# A nanobody against the helix and strand edge of a universal stress protein

An isoleucine projects from a helix of the universal stress protein of Amylibacter sp. SFDW26, and four side chains of the starting nanobody gathered around it. All structures and binding outcomes described here came from computation, and none was measured.

Target sequence: MTMYSKILIPIAPDHLGHVAAALELAEVLRAKDGKIILMSAIEAAPAHMQSHMPDDYLIKEKAEAVAKLQKDADGHGNTEVMVVTGKPSGSILEHAKLTNSDCIIIGSHKPDYMDYFIGSTAARVVRHAQCSVHVIR

Starting nanobody: QVQLQESGGGLVQAGGSLRLSCAASGSTTPISSGGWYRQAPGKQREFVAISEKTFLAYAGSVKGRFTISRDNAKNTVYLQMNSLEPEDTAVYYCNVKRSKLYYWGQGTQVTVSA

The predicted pose of the binder on its target:
């Protein structure tokens, strides 16, 4: 009976706080001592927009994401949070490799009425991941 | 792998000072970012301070009282906490970036009595 030892759950910044389904699935799929990593990737603003922002805007945005992810992680043993700066699909793939995650659980999109497309981030992760990928619709 | 050793917490009276340390070991790669977060009972984990490459940032509630620093030769991040208030009571967690990965310490308790 094979269960995952390390599950990466990337959460888009605009979906923080909407992770219950992914966490419930991870609890079912993980080995008894398996680790869950909740991850969010924050893109830096374009250079022309940065002149209109506080000097520490990325730090504030990162801190807010950490707080929300940690709240999601509370109540789940052996669960860590990770917030990085970078493009979503590339950051997910890189960190799945760096952490030796053997499973990625990724939402295809925030549950919205009428959305019948898989998002571009999830599509790229499915195409390029070197580990199992579960897509939650 | 990377191990973090936090120290310096404890019980202190209001107005007092503490210095937290977070030493990173288990790799030859220097730390590129070090920061501190804290979490009081029943509250969300909140940002305290970060030293990232060439800049420093502080939460408004601690600015002017707390100072973050790094010793890259020792791979250690420090938080000097002055003029402590009971509202600073929390578990303090260091968060260190090394080799593109972020690592959390296990937390150290700081308790400030009135």
């Amino acid at each position: 009976m094979t269960m995952y030892s390390k599950i990466l759950i990337p959460i888009a910044p605009d979906h923080l706080g909407h992770v219950a389904a992914a966490l419930e699935l991870a609890e079912v799929l993980r080995a008894k001592d398996g680790k869950i990593i909740l991850m969010s990737a924050i893109e830096a603003a374009p250079a022309h927009m940065q002149s209109h922002m506080p000097d520490d805007y990325l730090i504030k945005e990162k801190a807010e994401a950490v707080a929300k992810l940690q709240k999601d992680a509370d109540g789940h043993g052996n669960t860590e949070v990770m917030v990085v700066t970078g493009k979503p699909s590339g950051s997910i793939l890189e960190h799945a490799k760096l952490t030796n995650s053997d499973c990625i659980i990724i939402g295809s999109h925030k549950p919205d009425y009428m959305d019948y497309f898989i998002g571009s981030t999830a599509a790229r992760v499915v195409r390029h991941a070197q580990c199992s990928v579960h897509v939650i619709r | 792998q990377v191990q973090l050793q936090e120290s310096g917490g404890g019980l202190v009276q209001a107005g007092g000072s503490l210095r937290l340390s977070c030493a990173a070991s288990g790799s030859t790669t220097p730390i590129s970012s070090g920061g501190w977060y804290r979490q009081a009972p029943g509250k969300q984990r909140e940002f305290v301070a970060i030293s990232e490459k060439t800049f420093l940032a502080y939460a408004g509630s601690v600015k002017g009282r707390f100072t973050i620093s790094r010793d890259n030769a020792k791979n250690t991040v420090y938080l000097q906490m002055n003029s402590l208030e009971p509202e600073d009571t929390a578990v303090y967690y260091c968060n260190v970036k090394r080799s593109k990965l972020y690592y959390w310490g296990q937390g150290t308790q700081v308790t400030v009595s009135a």

Numbering runs sequentially along each chain, without an antibody scheme, and every mutation is in the binder.

That isoleucine, target I59, met binder F47 from the framework and I50, F55 and A57 from CDR2. Binder Y37 and W104 lay farther along the helix, at target V66. CDR3 reached the target strand around V84, along with target E94, H95 and L98.

## The helix face and the CDR3 tip

The first variant combined A57V in CDR2 with K100I in CDR3 and was predicted to bind more tightly than the start. Alanine had reached only target I59, whereas valine also met D56 and K60. Isoleucine gave up the lysine's salt bridge to target E94 and hydrogen bond to the H95 backbone, resting against H95 and L98. Binder F47, I50 and E52 also gained helix contacts, so broader packing may have outweighed the lost polar bonds. This became the current lead.

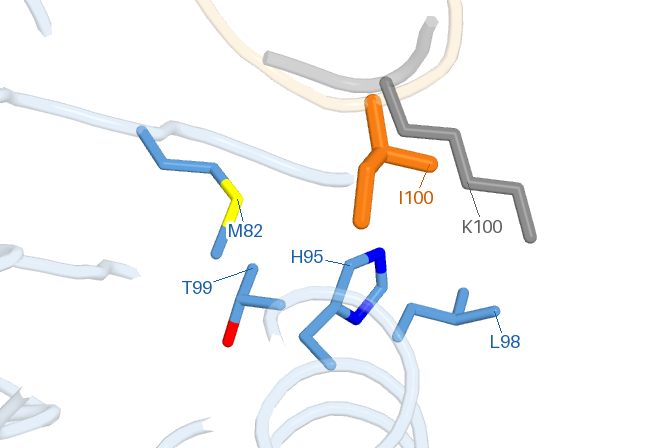
K100I near target M82, H95 and L98, with the old binder laid onto the new pose (old side chain gray, new orange, target residues blue). Dashes in these pictures mark polar contacts in a single prediction; the description keeps to bonds found in a majority of the models.

Adding G34A in CDR1 with I100Y and L101I in CDR3 gave a variant superior by the score, and all three were kept. Tyrosine retained target H95 and L98 and added M82. I101 settled against target E80 and M82, where leucine had only grazed M82. Binder Y102 gained packing and a backbone-to-backbone hydrogen bond with target V81, suggesting that CDR3 now sat better along the strand. Position 34 made no lasting contact before or after.

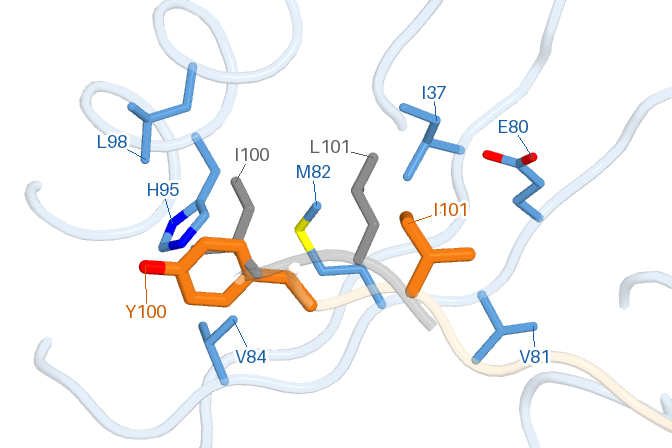
I100Y and L101I among target E80, V81, M82, H95 and L98.

F55H with Y100W was far inferior to the current lead by the score. F55 had covered target D55, D56 and I59, and Y100 had met target M82, H95 and L98. The variant could not be placed reliably, so contacts could not show whether the polar histidine or the bulky tryptophan was responsible.

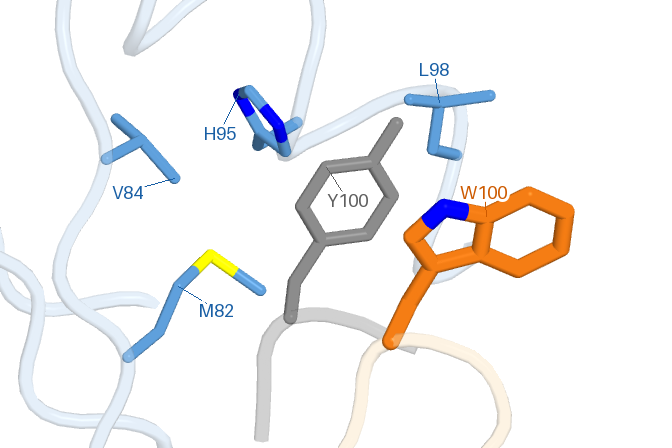
Y100W laid onto the earlier pose, beside target M82, V84, H95 and L98.

## CDR3 along the strand

The pairing of V57H and Y102M was predicted to bind much more weakly. In the current lead, V57 touched target D56 and I59, while Y102 lay against target V66, V81 and V83, between helix and strand. Two parts of the interface changed together, and no dependable pose emerged to separate their effects.

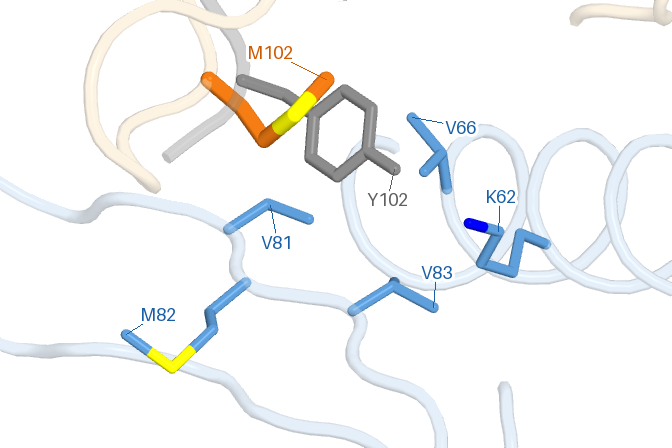
Y102M superimposed on the earlier pose, near target V66, V81 and V83.

Y100I with I101A proved inferior by the score. Position 100 kept target M82 but lost H95 and L98, and alanine at 101 only brushed target E80. The hydrogen bonds from binder Y102 to target V81 and from binder Y37 to target A63 also disappeared. The larger side chains had probably helped hold the loop against the strand.

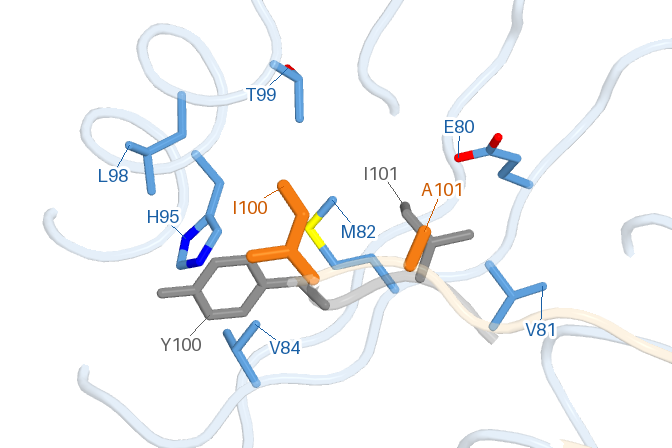
Y100I and I101A with target E80, M82, H95 and L98.

I31N in CDR1 and Y103F in CDR3 gave tighter predicted binding and were carried forward. Position 31 had no persistent contact in either form, and both rings at 103 merely skimmed target E80. Binder Y100 picked up target V84, but the mutated residues' own contacts did not explain the gain.

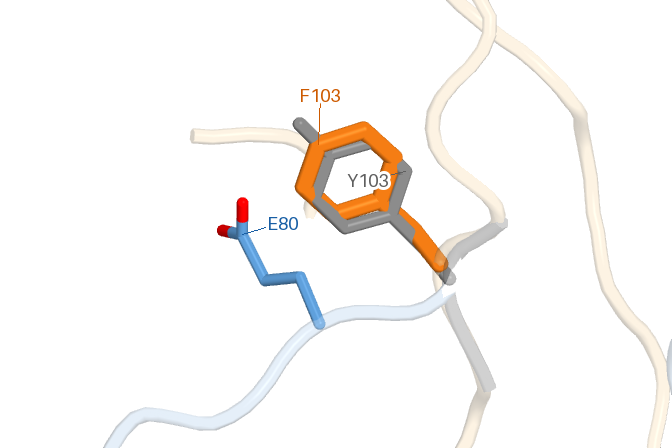
Y103F beside target E80.

## CDR2 and the strand-facing side chains

With S33T in CDR1 and F55T in CDR2, predicted binding was far weaker. The nanobody took a different pose, in which position 33, previously free, touched target M49. T55 had no regular partner, whereas phenylalanine had met target D55 and I59. A short, polar threonine may have covered that patch poorly, though its effect was not isolated.

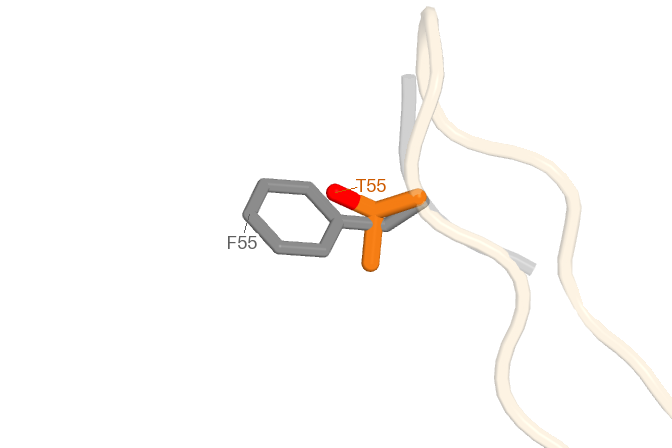
F55T with the old binder laid onto the new pose and no target residue near enough to draw.

Y102I together with the reversion F103Y was far inferior by the score. Y102 had contacted target V66, V81 and V83, F103 had hardly reached target E80, and the variant had no trustworthy pose. Because earlier leads had carried Y103, isoleucine at 102 was the likelier cause.

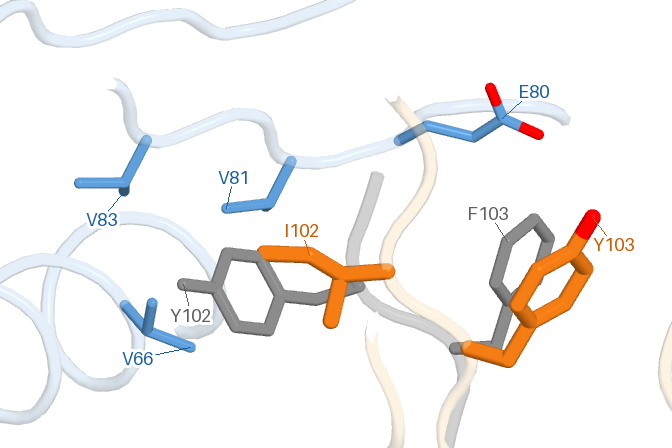
Y102I and F103Y laid onto the earlier pose, with target V66, E80, V81 and V83.

A variant carrying E52V in CDR2 and I101Y was predicted to bind much more weakly. E52 had touched target I59 and formed a salt bridge with target K62, which valine cannot make. Tyrosine may also have been too large for the place I101 held against target E80 and M82. Without a reliable pose, both explanations remained conjecture.

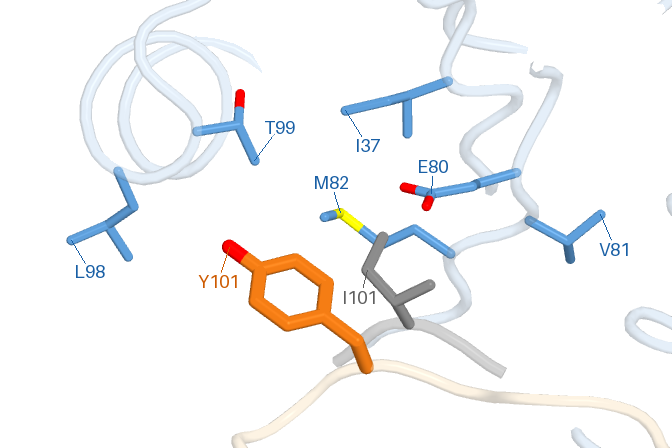
I101Y on the earlier pose, near target I37, E80, M82 and L98.

By the score, the CDR2 pair I50V and F55R was far inferior. I50 had rested on target I59 and A63, and F55 on target D55 and I59. In the altered pose, V50 met target M49 and R55 hydrogen-bonded to the backbone of target H52. Changing two neighbours of target I59 at once may have loosened the hold on the helix.

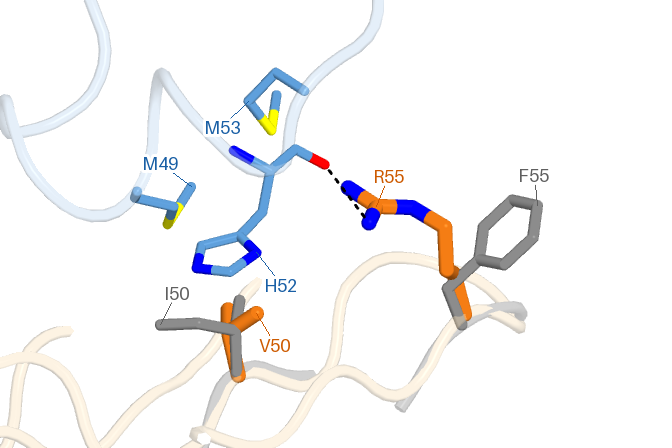
I50V and F55R near target M49, H52 and M53, with the old binder laid onto the new pose.

I101F with Y102H also gave much weaker predicted binding. The original pair had lined the target strand from E80 to V83, and the variant could not be positioned with confidence. A rigid ring at 101 or a more polar one among the target's valines may have fitted badly.

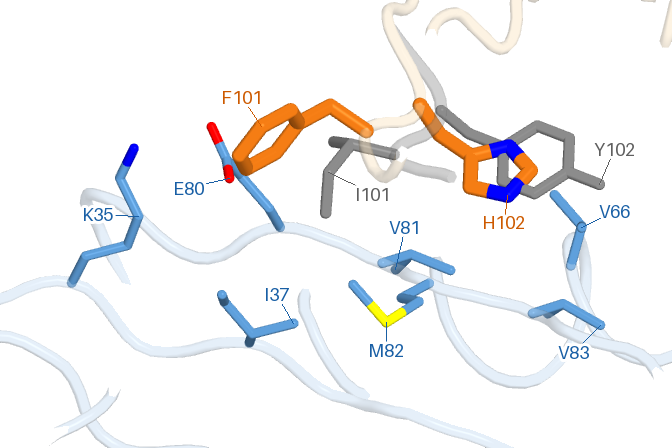
I101F and Y102H overlaid on the earlier pose, with target V66, E80, V81, M82 and V83.

## Between helix and strand

The CDR3 mutations K97L and Y102V made a variant superior by the score, which became the current lead. K97 had hydrogen-bonded to the backbone of target V83 but sat near the like charge of target K62, whereas neutral leucine just grazed V83. V102 lost the tyrosine's contact with target V83 while keeping V66, V81 and the backbone bond to V81. Binder Y100 gained its own backbone-to-backbone bond, with target V83. Relief of repulsion and longer strand pairing could both have contributed.

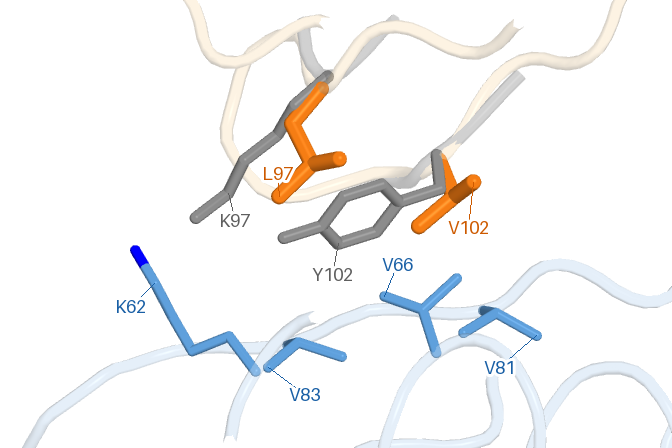
K97L and Y102V among target K62, V66, V81 and V83.

V57H with V102I was predicted to bind far more weakly. V57 had met target D56 and I59, and V102 target V66 and V81, but no credible pose was found for their replacements. Each new residue had appeared in an earlier poor variant, so either position might have been short of room.

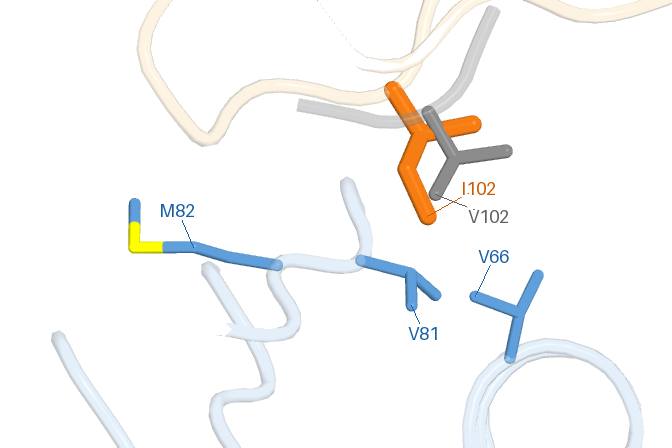
V102I beside target V66, V81 and M82.

## The patches around target I59 and H95

F55I combined with Y100R was inferior by the score. Isoleucine kept target I59 but lost D55 and D56. Arginine still lay against target V84 and H95, yet the backbone bond to V83 was gone. Either loss could have mattered.

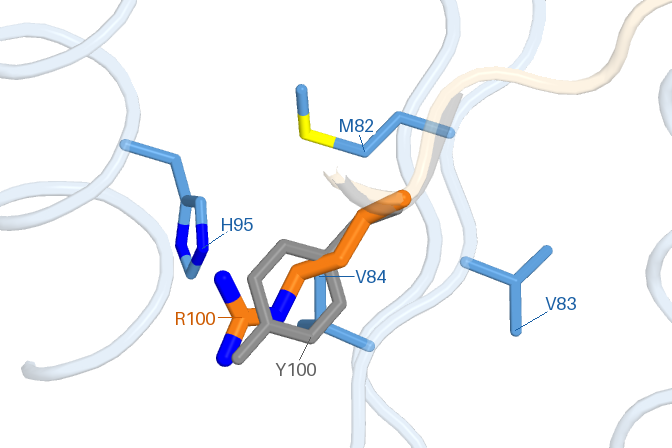
Y100R with target M82, V83, V84 and H95.

T29I in CDR1 with F55R left predicted binding about unchanged, and the current lead stayed. Position 29 formed no stable contact either way, and R55 held target I59 while losing D55 and D56. Position 55 therefore did not seem to require a ring, which cast suspicion on I50V, or the combination, in the earlier F55R variant.

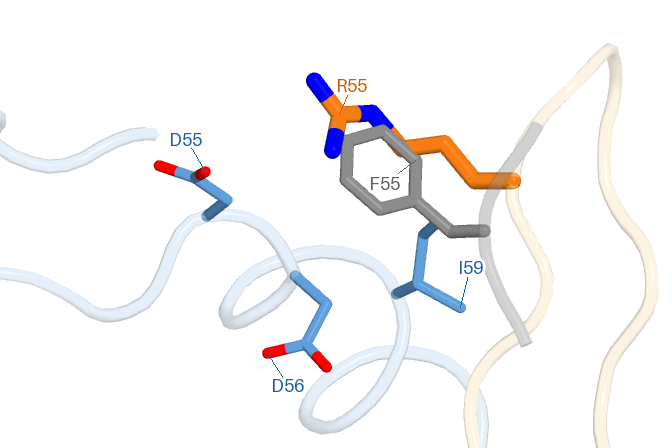
F55R near target D55, D56 and I59.

Weaker binding was predicted for S99N in CDR3 with Y100R. Serine and asparagine alike scarcely touched target M82. Arginine kept target V84 but lost both H95 and the backbone bond to V83, making it the more plausible cause.

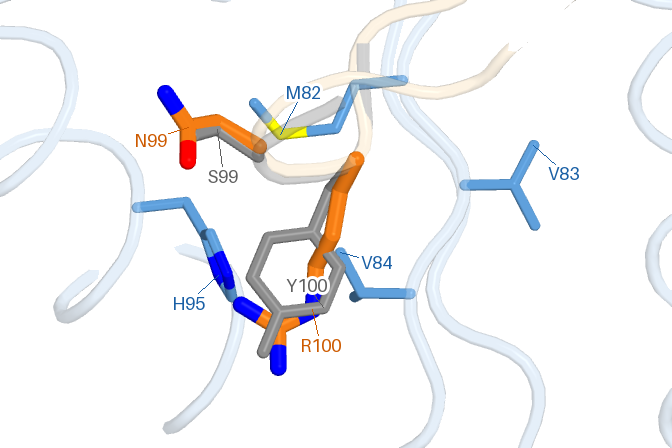
S99N and Y100R beside target M82, V83, V84 and H95.

F55Y with Y100R was likewise inferior by the score. Y55 preserved the contacts with target D55, D56 and I59, while R100 touched target V84 and H95 but again lacked the V83 bond. That loss recurred in every Y100R variant, suggesting that flexible, charged arginine supported strand pairing less well than tyrosine.

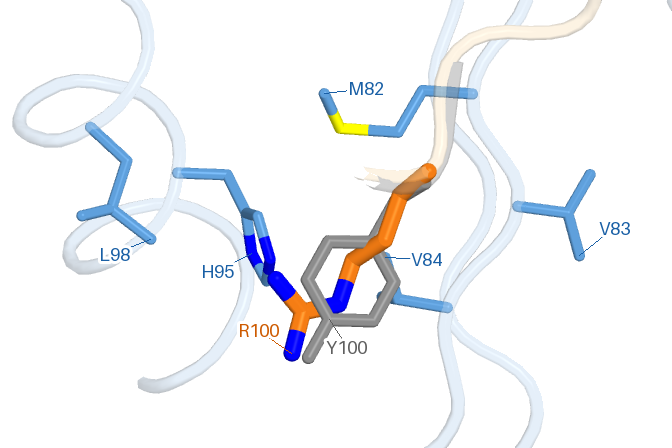
Y100R among target M82, V83, V84, H95 and L98.

## The whole interface

The best design was the one that added K97L and Y102V. It differed from the start by I31N, G34A, A57V, K97L, K100Y, L101I, Y102V and Y103F, and was predicted to bind far more tightly, with a confidently modelled interface.

Final nanobody: QVQLQESGGGLVQAGGSLRLSCAASGSTTPNSSAGWYRQAPGKQREFVAISEKTFLVYAGSVKGRFTISRDNAKNTVYLQMNSLEPEDTAVYYCNVLRSYIVFWGQGTQVTVSA

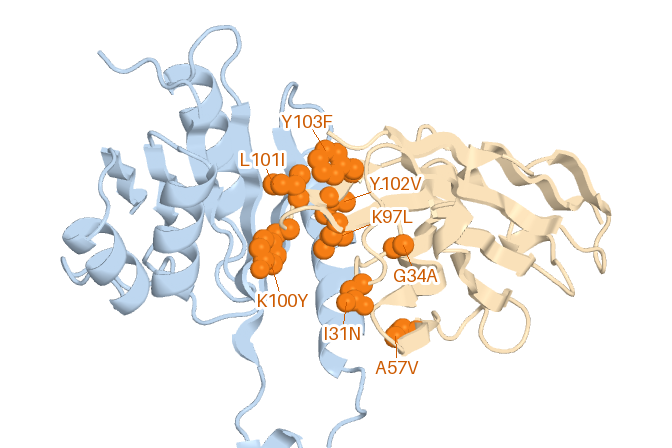
The final complex, with the target pale blue, the binder pale orange and side chains that differ from the start as orange spheres.

The predictions favored a binder that covered the target helix with mostly nonpolar side chains and paired CDR3 with the adjacent strand. On the helix, binder I50, F55 and V57 surrounded target I59, and binder E52 offered a negative charge to target K62. The framework aromatics Y37, F47 and W104 covered the stretch from target K60 to Q70. Along the strand, the favored binder residues were tyrosine at 100, isoleucine at 101 and a compact valine at 102 accompanied by neutral leucine at 97, with backbone bonds to target V81 and V83.

The predictions disfavored variants with arginine or tryptophan at binder position 100, alanine or an aromatic ring at 101, and methionine, histidine or even isoleucine at 102. In CDR2 they disfavored variants with valine at 50 or 52, histidine or threonine at 55, or histidine at 57. Since mutations always came in groups, these preferences are inferences, best supported where the same outcome recurred with different partners.